Client: The target is a MerR family transcriptional regulator from Bacillales: MKISQLSRATGVSPRSIRHYEKKKLLTANRLENDYREFDESAVDRVKTIQIYIRLGLSTEEIEQVLNCKDNYPEYAEDEYCGEMLAVYEQKLNEINKQMNALATVQQRLEKQIRQMKKKGIAMGGGC

The starting minibinder is: GAEELLREIRRIVEGLGAEELMRELEEVVRRGGDFSAVKKVYFKFAAHFRELIKNEKDPEKKKRYFRAKKRLDKVMYELMKLANAQ

Folding the sequences together gives this model.
Amino acid sequence: MKISQLSRATGVSPRSIRHYEKKKLLTANRLENDYREFDESAVDRVKTIQIYIRLGLSTEEIEQVLNCKDNYPEYAEDEYCGEMLAVYEQKLNEINKQMNALATVQQRLEKQIRQMKKKGIAMGGGC
Amino acid sequence: GAEELLREIRRIVEGLGAEELMRELEEVVRRGGDFSAVKKVYFKFAAHFRELIKNEKDPEKKKRYFRAKKRLDKVMYELMKLANAQ
Repeated sequence: MKISQLSRATGVSPRSIRHYEKKKLLTANRLENDYREFDESAVDRVKTIQIYIRLGLSTEEIEQVLNCKDNYPEYAEDEYCGEMLAVYEQKLNEINKQMNALATVQQRLEKQIRQMKKKGIAMGGGC
Repeated sequence: GAEELLREIRRIVEGLGAEELMRELEEVVRRGGDFSAVKKVYFKFAAHFRELIKNEKDPEKKKRYFRAKKRLDKVMYELMKLANAQ
């Protein structure tokens, strides 16, 4: 299929599809007129790339995950390899660090508010 | 601990041309590398296995390489988790 057909089938712009090819996430054959041609598996490939982008994976990480799926035809298409698990686990570790940092800031703010209340912000009025 | 996991990885990859990668993994662990540092070496092992499997024409040898890769995945994950806990 041509790039315009792939774009319509996936909802992904031709510019993004060209970018995925440049990053070696997607493969095209060149026709005599130098137009790109993609096989039917490219639809699923582009949709998979979109899922990984939405998860926050870098193009390098996406390439690593995609190579795993390409090299293990002996197992079901819905199986995960260790590379996928390692990528997801690292993303979870990064998110957990951010959550912990925010929790620390929250605790510091709560402590400061308690200290201000103990010292009595000028809440009272003079009579 | 980490030494036991490294010994298991060495047994899994013995004779598969991964001696330099094994030395790199041992050094990363010795330096106290975290999850990310161990993952980088694991991905190099994974690439090495992909080439072994791709280039192998004997179906039975391909299956053995794939089973070895699955064992490696499990032990590497444990090593990465252990590195993250320290």

Consultant: All structures and binding effects here are computer predictions, not measurements.

Client: The first mutant carries I53V, F66W, D73G and N84H. In the binder, I53 touches target Y72, F66 meets target Y72 and Y75, D73 hydrogen-bonds to target G82's backbone, and N84 grazes target N93. What happens?

Consultant: These mutations are predicted to destabilize the complex, so the starting binder remains the working design. W66 keeps both tyrosines and H84 rests against target N93, but V53 and G73 lose contact, probably because they are too short.

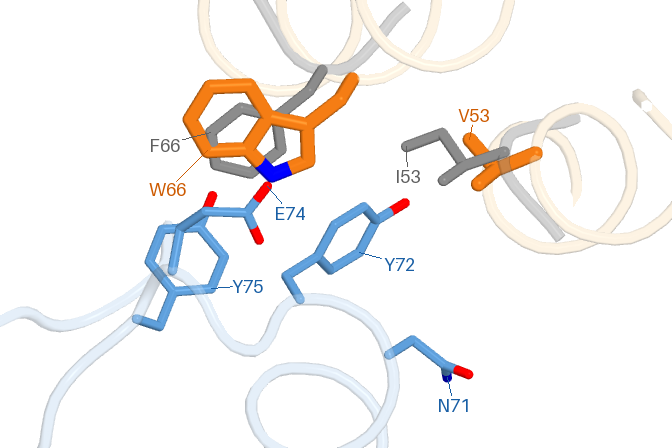
F66W and I53V near target Y72 and Y75, with old side chains gray, new ones orange and target residues blue. Here and below, any dashes link polar atoms that lie close in one sampled model; the description keeps to bonds found in a majority of the models.

Client: What about I53K with K81M? I53 leans on target Y72, while K81 has no lasting partner.

Consultant: The pair is predicted to stabilize the complex and enters the working design. K53 keeps target Y72, adding a hydrogen bond to N71's backbone and a salt bridge to E74, while M81 meets target E89. Lysine's greasy stem and charged tip seem to suit a ring beside an acid, though either mutation could be responsible.

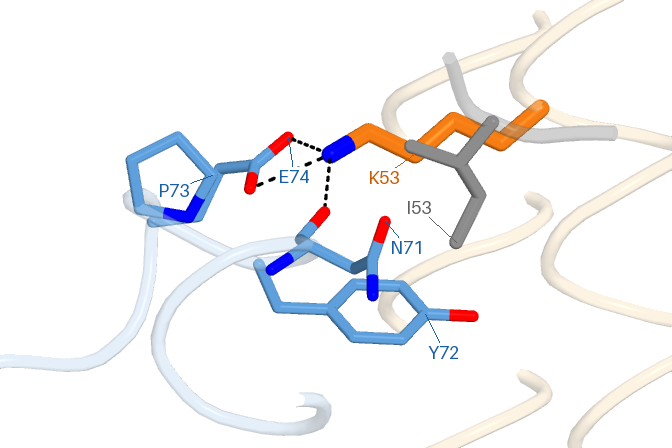
I53K beside target N71, Y72 and E74.

Client: Next come F43R, K69L, Y77F and M81R. F43 covers target Q64, E83 and V87; K69 touches target Y72 and pairs with E83; Y77 contacts target L85 and hydrogen-bonds to E89, which binder M81 also touches.

Consultant: The prediction is strong destabilization, and the mutant cannot be placed reliably. Putting charge into a packed site while removing a salt bridge and a hydrogen bond could all contribute.

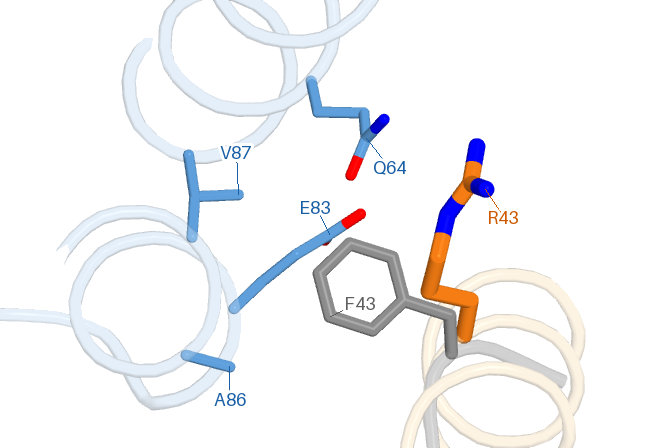
F43R among target Q64, E83, A86 and V87.

Client: And S36L with K39M? S36 only brushes target Q90, and K39 lies against target A86, V87 and Q90.

Consultant: This mutant is predicted to stabilize the complex and becomes the working design. L36 settles on target Q90, and M39 on target A86 and Q90. Binder K40 gains a salt bridge to target E61 and a hydrogen bond to target G56's backbone. The patch around target A86 plausibly prefers nonpolar partners to an unpaired charge.

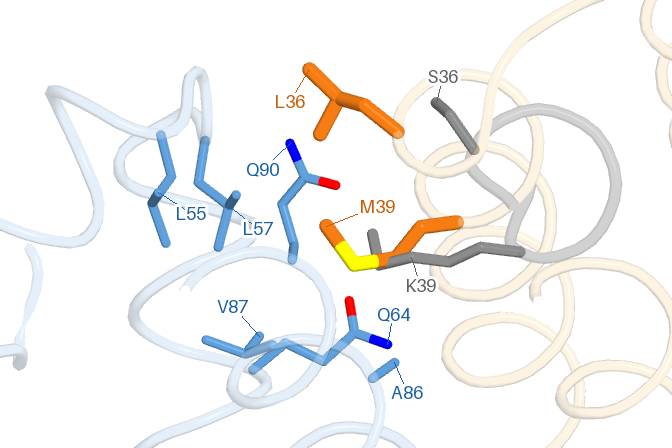
K39M and S36L near target A86, V87 and Q90.

Client: How about A46Y and D73W? A46 touches target E83, and its backbone hydrogen-bonds to target Y72. D73 sits on target G82 and hydrogen-bonds to target Y75.

Consultant: They are expected to destabilize the complex severely. No dependable arrangement emerges; my inference is that there is too little room for both large rings.

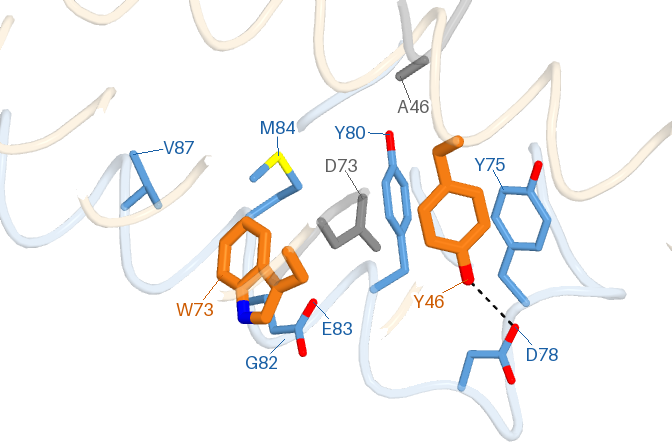
D73W and A46Y around target Y75, G82 and E83.

Client: What do A47L and M81L do? A47 just skims target Q64, as M81 does target E89.

Consultant: A large destabilization is predicted, leaving the binder's placement uncertain. Such faint original contacts do not explain it.

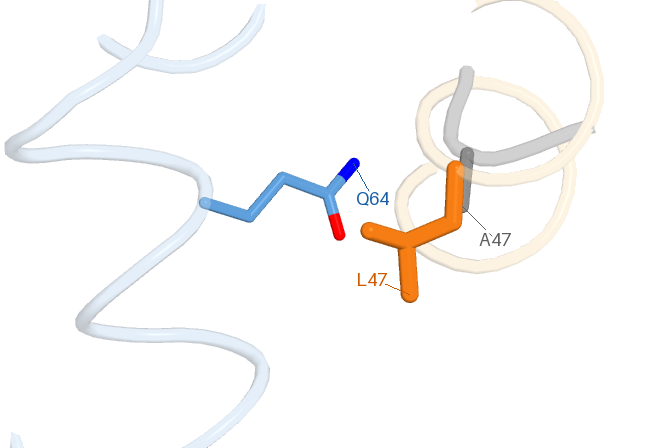
A47L near target Q64, overlaid on the working design's pose.

Client: Consider F35D, L36E, F43M and F49Y. F35 lies on target A86, E89 and Q90, and L36 on target Q90. F43 spans target E61, Q64, V65, E83 and V87, while F49 grazes target Y72.

Consultant: Together they are predicted to destabilize the complex greatly. D35 trades its packing for a hydrogen bond to target N93, and M43 retains only target E83. E36 and Y49 keep their predecessors' contacts. Lost aromatic packing is a likely cause, perhaps compounded by new acids facing an acidic surface.

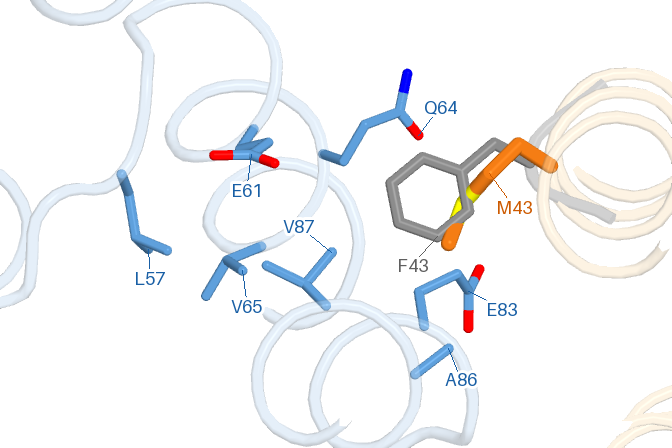
F43M amid target E61, Q64, V65, E83 and V87.

Client: What of K57D, R67E, M81K and A85Q? Of the old residues, only M81 reaches the target, lightly, at E89.

Consultant: Predicted stability is essentially unchanged, so the working design stays. K81 forms a salt bridge with target E89, and the others remain out of contact. A peripheral charge pair may gain little over contact with water.

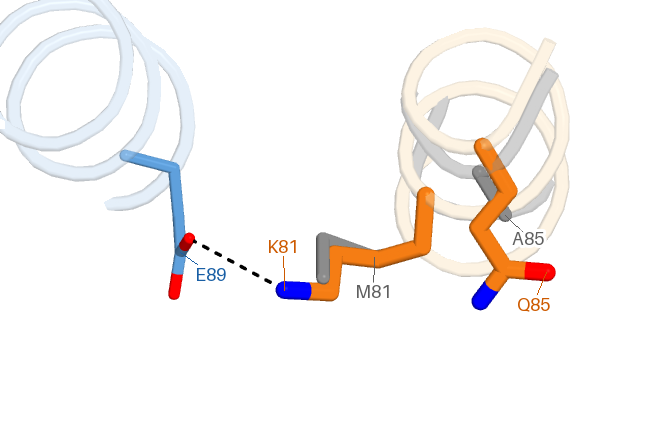
M81K and A85Q with target E89.

Client: And F43R with F66R? F43 occupies the patch around target V65 and V87, and F66 rests on target Y72, E74 and Y75.

Consultant: This pair is predicted to destabilize the complex sharply, with no trustworthy docking. Despite the nearby target acids, arginine apparently cannot replace ring packing at one or both sites.

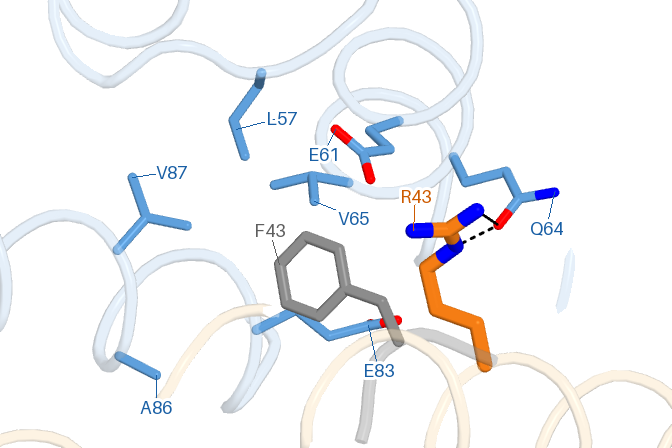
F43R facing target E61, V65, E83 and V87.

Client: Suppose the mutations are K40L and D73M. K40 bonds to target E61 and G56's backbone; D73 contacts target Y75 and G82, close to the like-charged target E83.

Consultant: The complex is predicted to be heavily destabilized, and its geometry is unresolved. Neither new side chain can reproduce the polar bonds, which may outweigh any relief from charge repulsion.

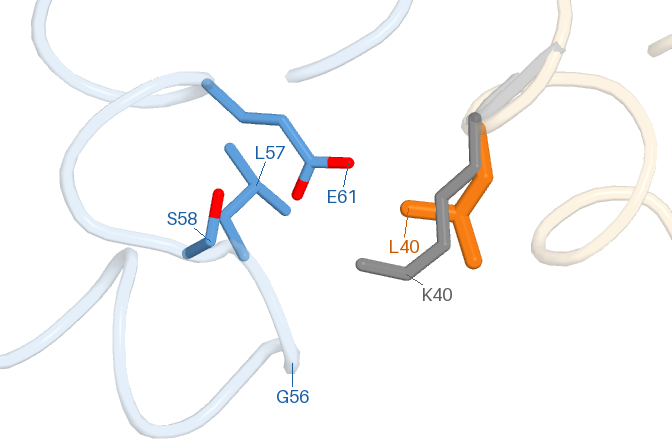
K40L near target G56 and E61, superimposed on the working design's pose.

Client: How do Y42E and K69W fare? Y42 covers target G82, E83 and A86, hydrogen-bonding to E83's backbone. K69 contacts target Y72 and Y75 and forms a salt bridge with target E83.

Consultant: They are predicted to destabilize the complex profoundly. The new contacts are uncertain, but adding an acid beside target E83 while removing its positive partner is probably costly.

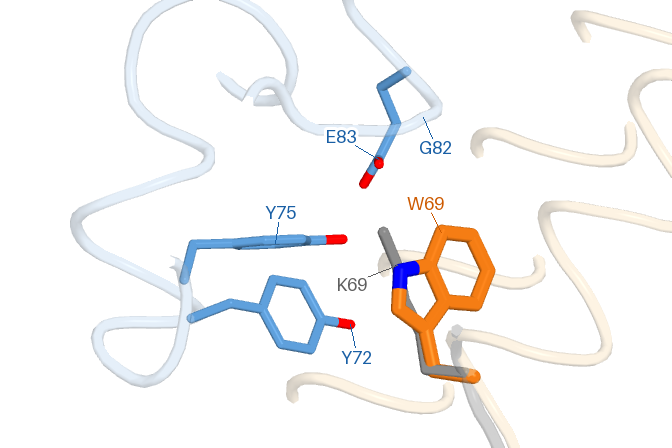
K69W near target Y72, Y75 and E83, laid over the working design's pose.

Client: Then G1S, A47K, K53S and E78I? G1 and E78 lack regular target contacts, A47 brushes target Q64, and K53 touches target Y72 and pairs with target E74.

Consultant: These are predicted to stabilize the complex, and all pass into the working design. S53 gives up the salt bridge but keeps target Y72 and hydrogen-bonds to target N71's backbone. K47 still only brushes target Q64, while S1 and I78 stay unengaged. Binder F43 gains target L57 and loses target Q64, so a subtle repositioning may help, but no single mutation can take the credit.

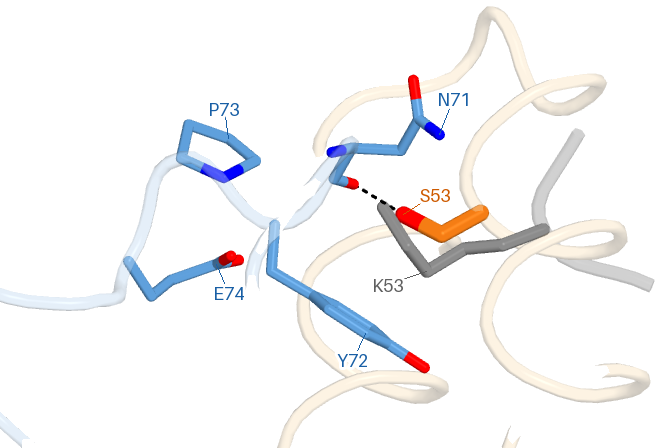
K53S beside target N71, Y72 and E74.

Client: What about Y42H, A46T, K47T and K70H? Y42 sits on target G82, E83 and A86, and A46 on target Q64 and E83. K47 skims target Q64, and K70 pairs with target E79.

Consultant: Here the prediction is destabilization. T46 hydrogen-bonds to target Q64 and E83, T47 to target Q64, and H70 to target E79, but H42 hardly reaches the target. The new bonds apparently cannot repay the lost tyrosine packing and salt bridge.

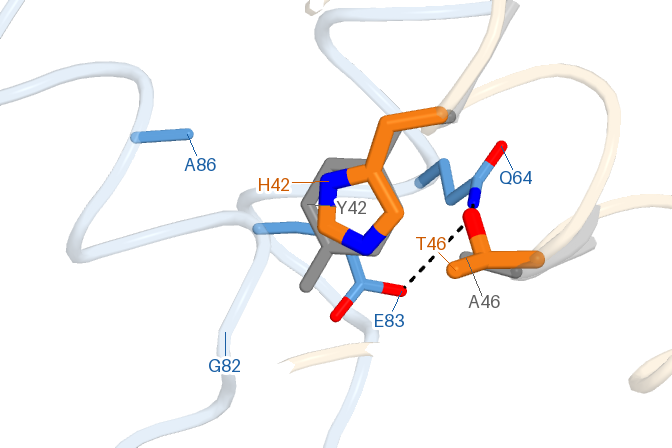
A46T and Y42H by target Q64, G82, E83 and A86.

Client: And D73K with Y77G? D73 lies on target G82 near E83, while Y77 rests on target L85 and hydrogen-bonds to target E89.

Consultant: Severe destabilization is predicted, without a credible binding mode. Lysine might seem suited to target E83, but it may crowd target G82. Glycine also discards the ring's contacts and tends to weaken helices.

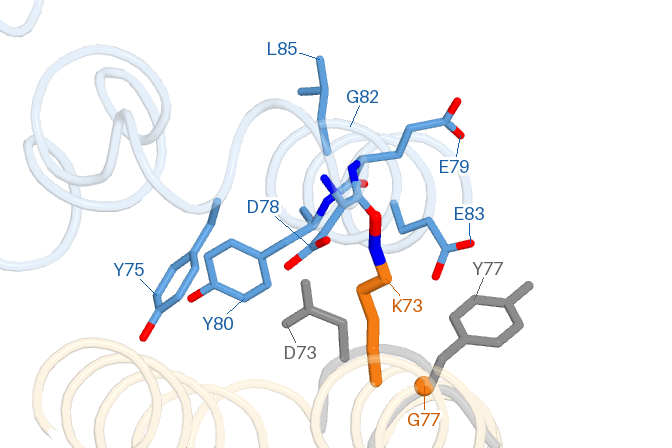
D73K and Y77G near target G82, E83 and L85.

Client: What happens with L36F and K69M? L36 touches target Q90, and K69 has its salt bridge to target E83.

Consultant: They are predicted to destabilize the complex markedly, and no clear placement results. Methionine resembles lysine in shape but lacks its charge, so I suspect the lost bridge, although the bulkier F36 could contribute.

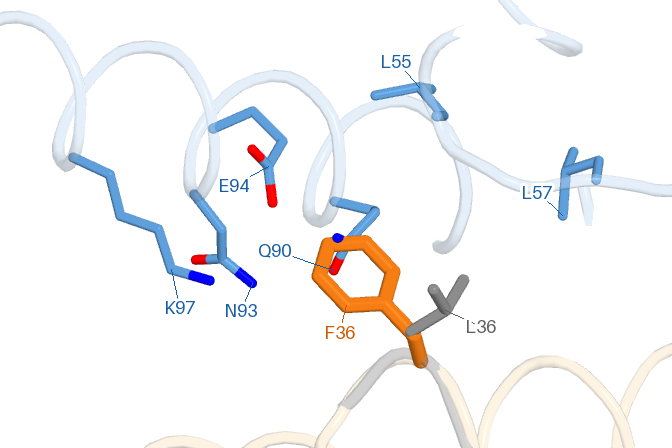
L36F near target L55, Q90 and E94, overlaid on the working design's pose.

Client: How about K70Q and D73G? K70 pairs with target E79, and D73 sits against target G82.

Consultant: This mutant is expected to destabilize the complex greatly, with no reliable structure to inspect. Glutamine cannot keep the salt bridge, and glycine may lose contact and loosen the helix.

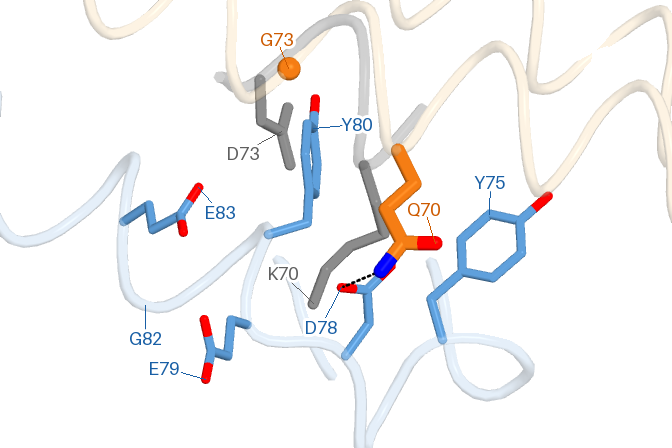
K70Q and D73G near target E79, G82 and E83.

Client: Which design comes out best overall?

Consultant: The working design carrying G1S, S36L, K39M, A47K, I53S, E78I and K81M, which together are predicted to stabilize the complex greatly relative to the start: SAEELLREIRRIVEGLGAEELMRELEEVVRRGGDFLAVMKVYFKFAKHFRELSKNEKDPEKKKRYFRAKKRLDKVMYILMMLANAQ

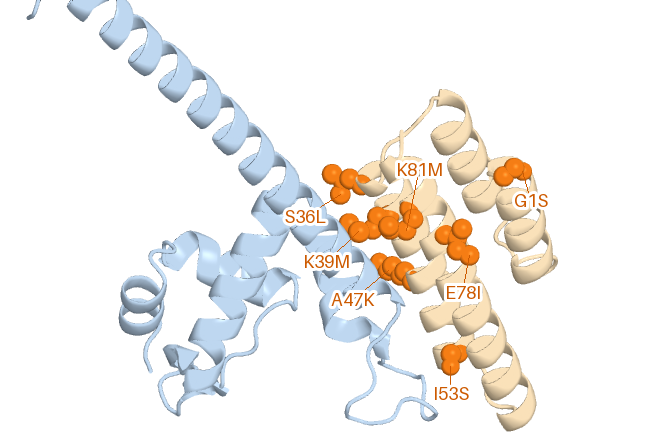
The whole final complex, with the target pale blue, the binder pale orange and side chains that differ from the start as orange spheres.

Client: So what does this target want from a binder?

Consultant: The predictions favor two helices presenting an aromatic face: binder F43 against target V65 and V87, Y42 over target G82 and A86, F35 and Y77 around target E89, and F66 on target Y72 and Y75. They also favor nonpolar L36 and M39 near target Q90, and a residue at binder position 53 that touches target Y72 and can hydrogen-bond to target N71.

Around that face, the favored design pairs binder K40, K69 and K70 with target E61, E83 and E79, respectively. It keeps binder A46 small and retains D73 despite the neighboring acid, as every mutant replacing that aspartate fares worse.

The predictions argue against trading the central rings for charged or smaller residues, neutralizing those lysines, or putting glycine into the contact helices. Because the mutations always come in groups, each preference remains an inference.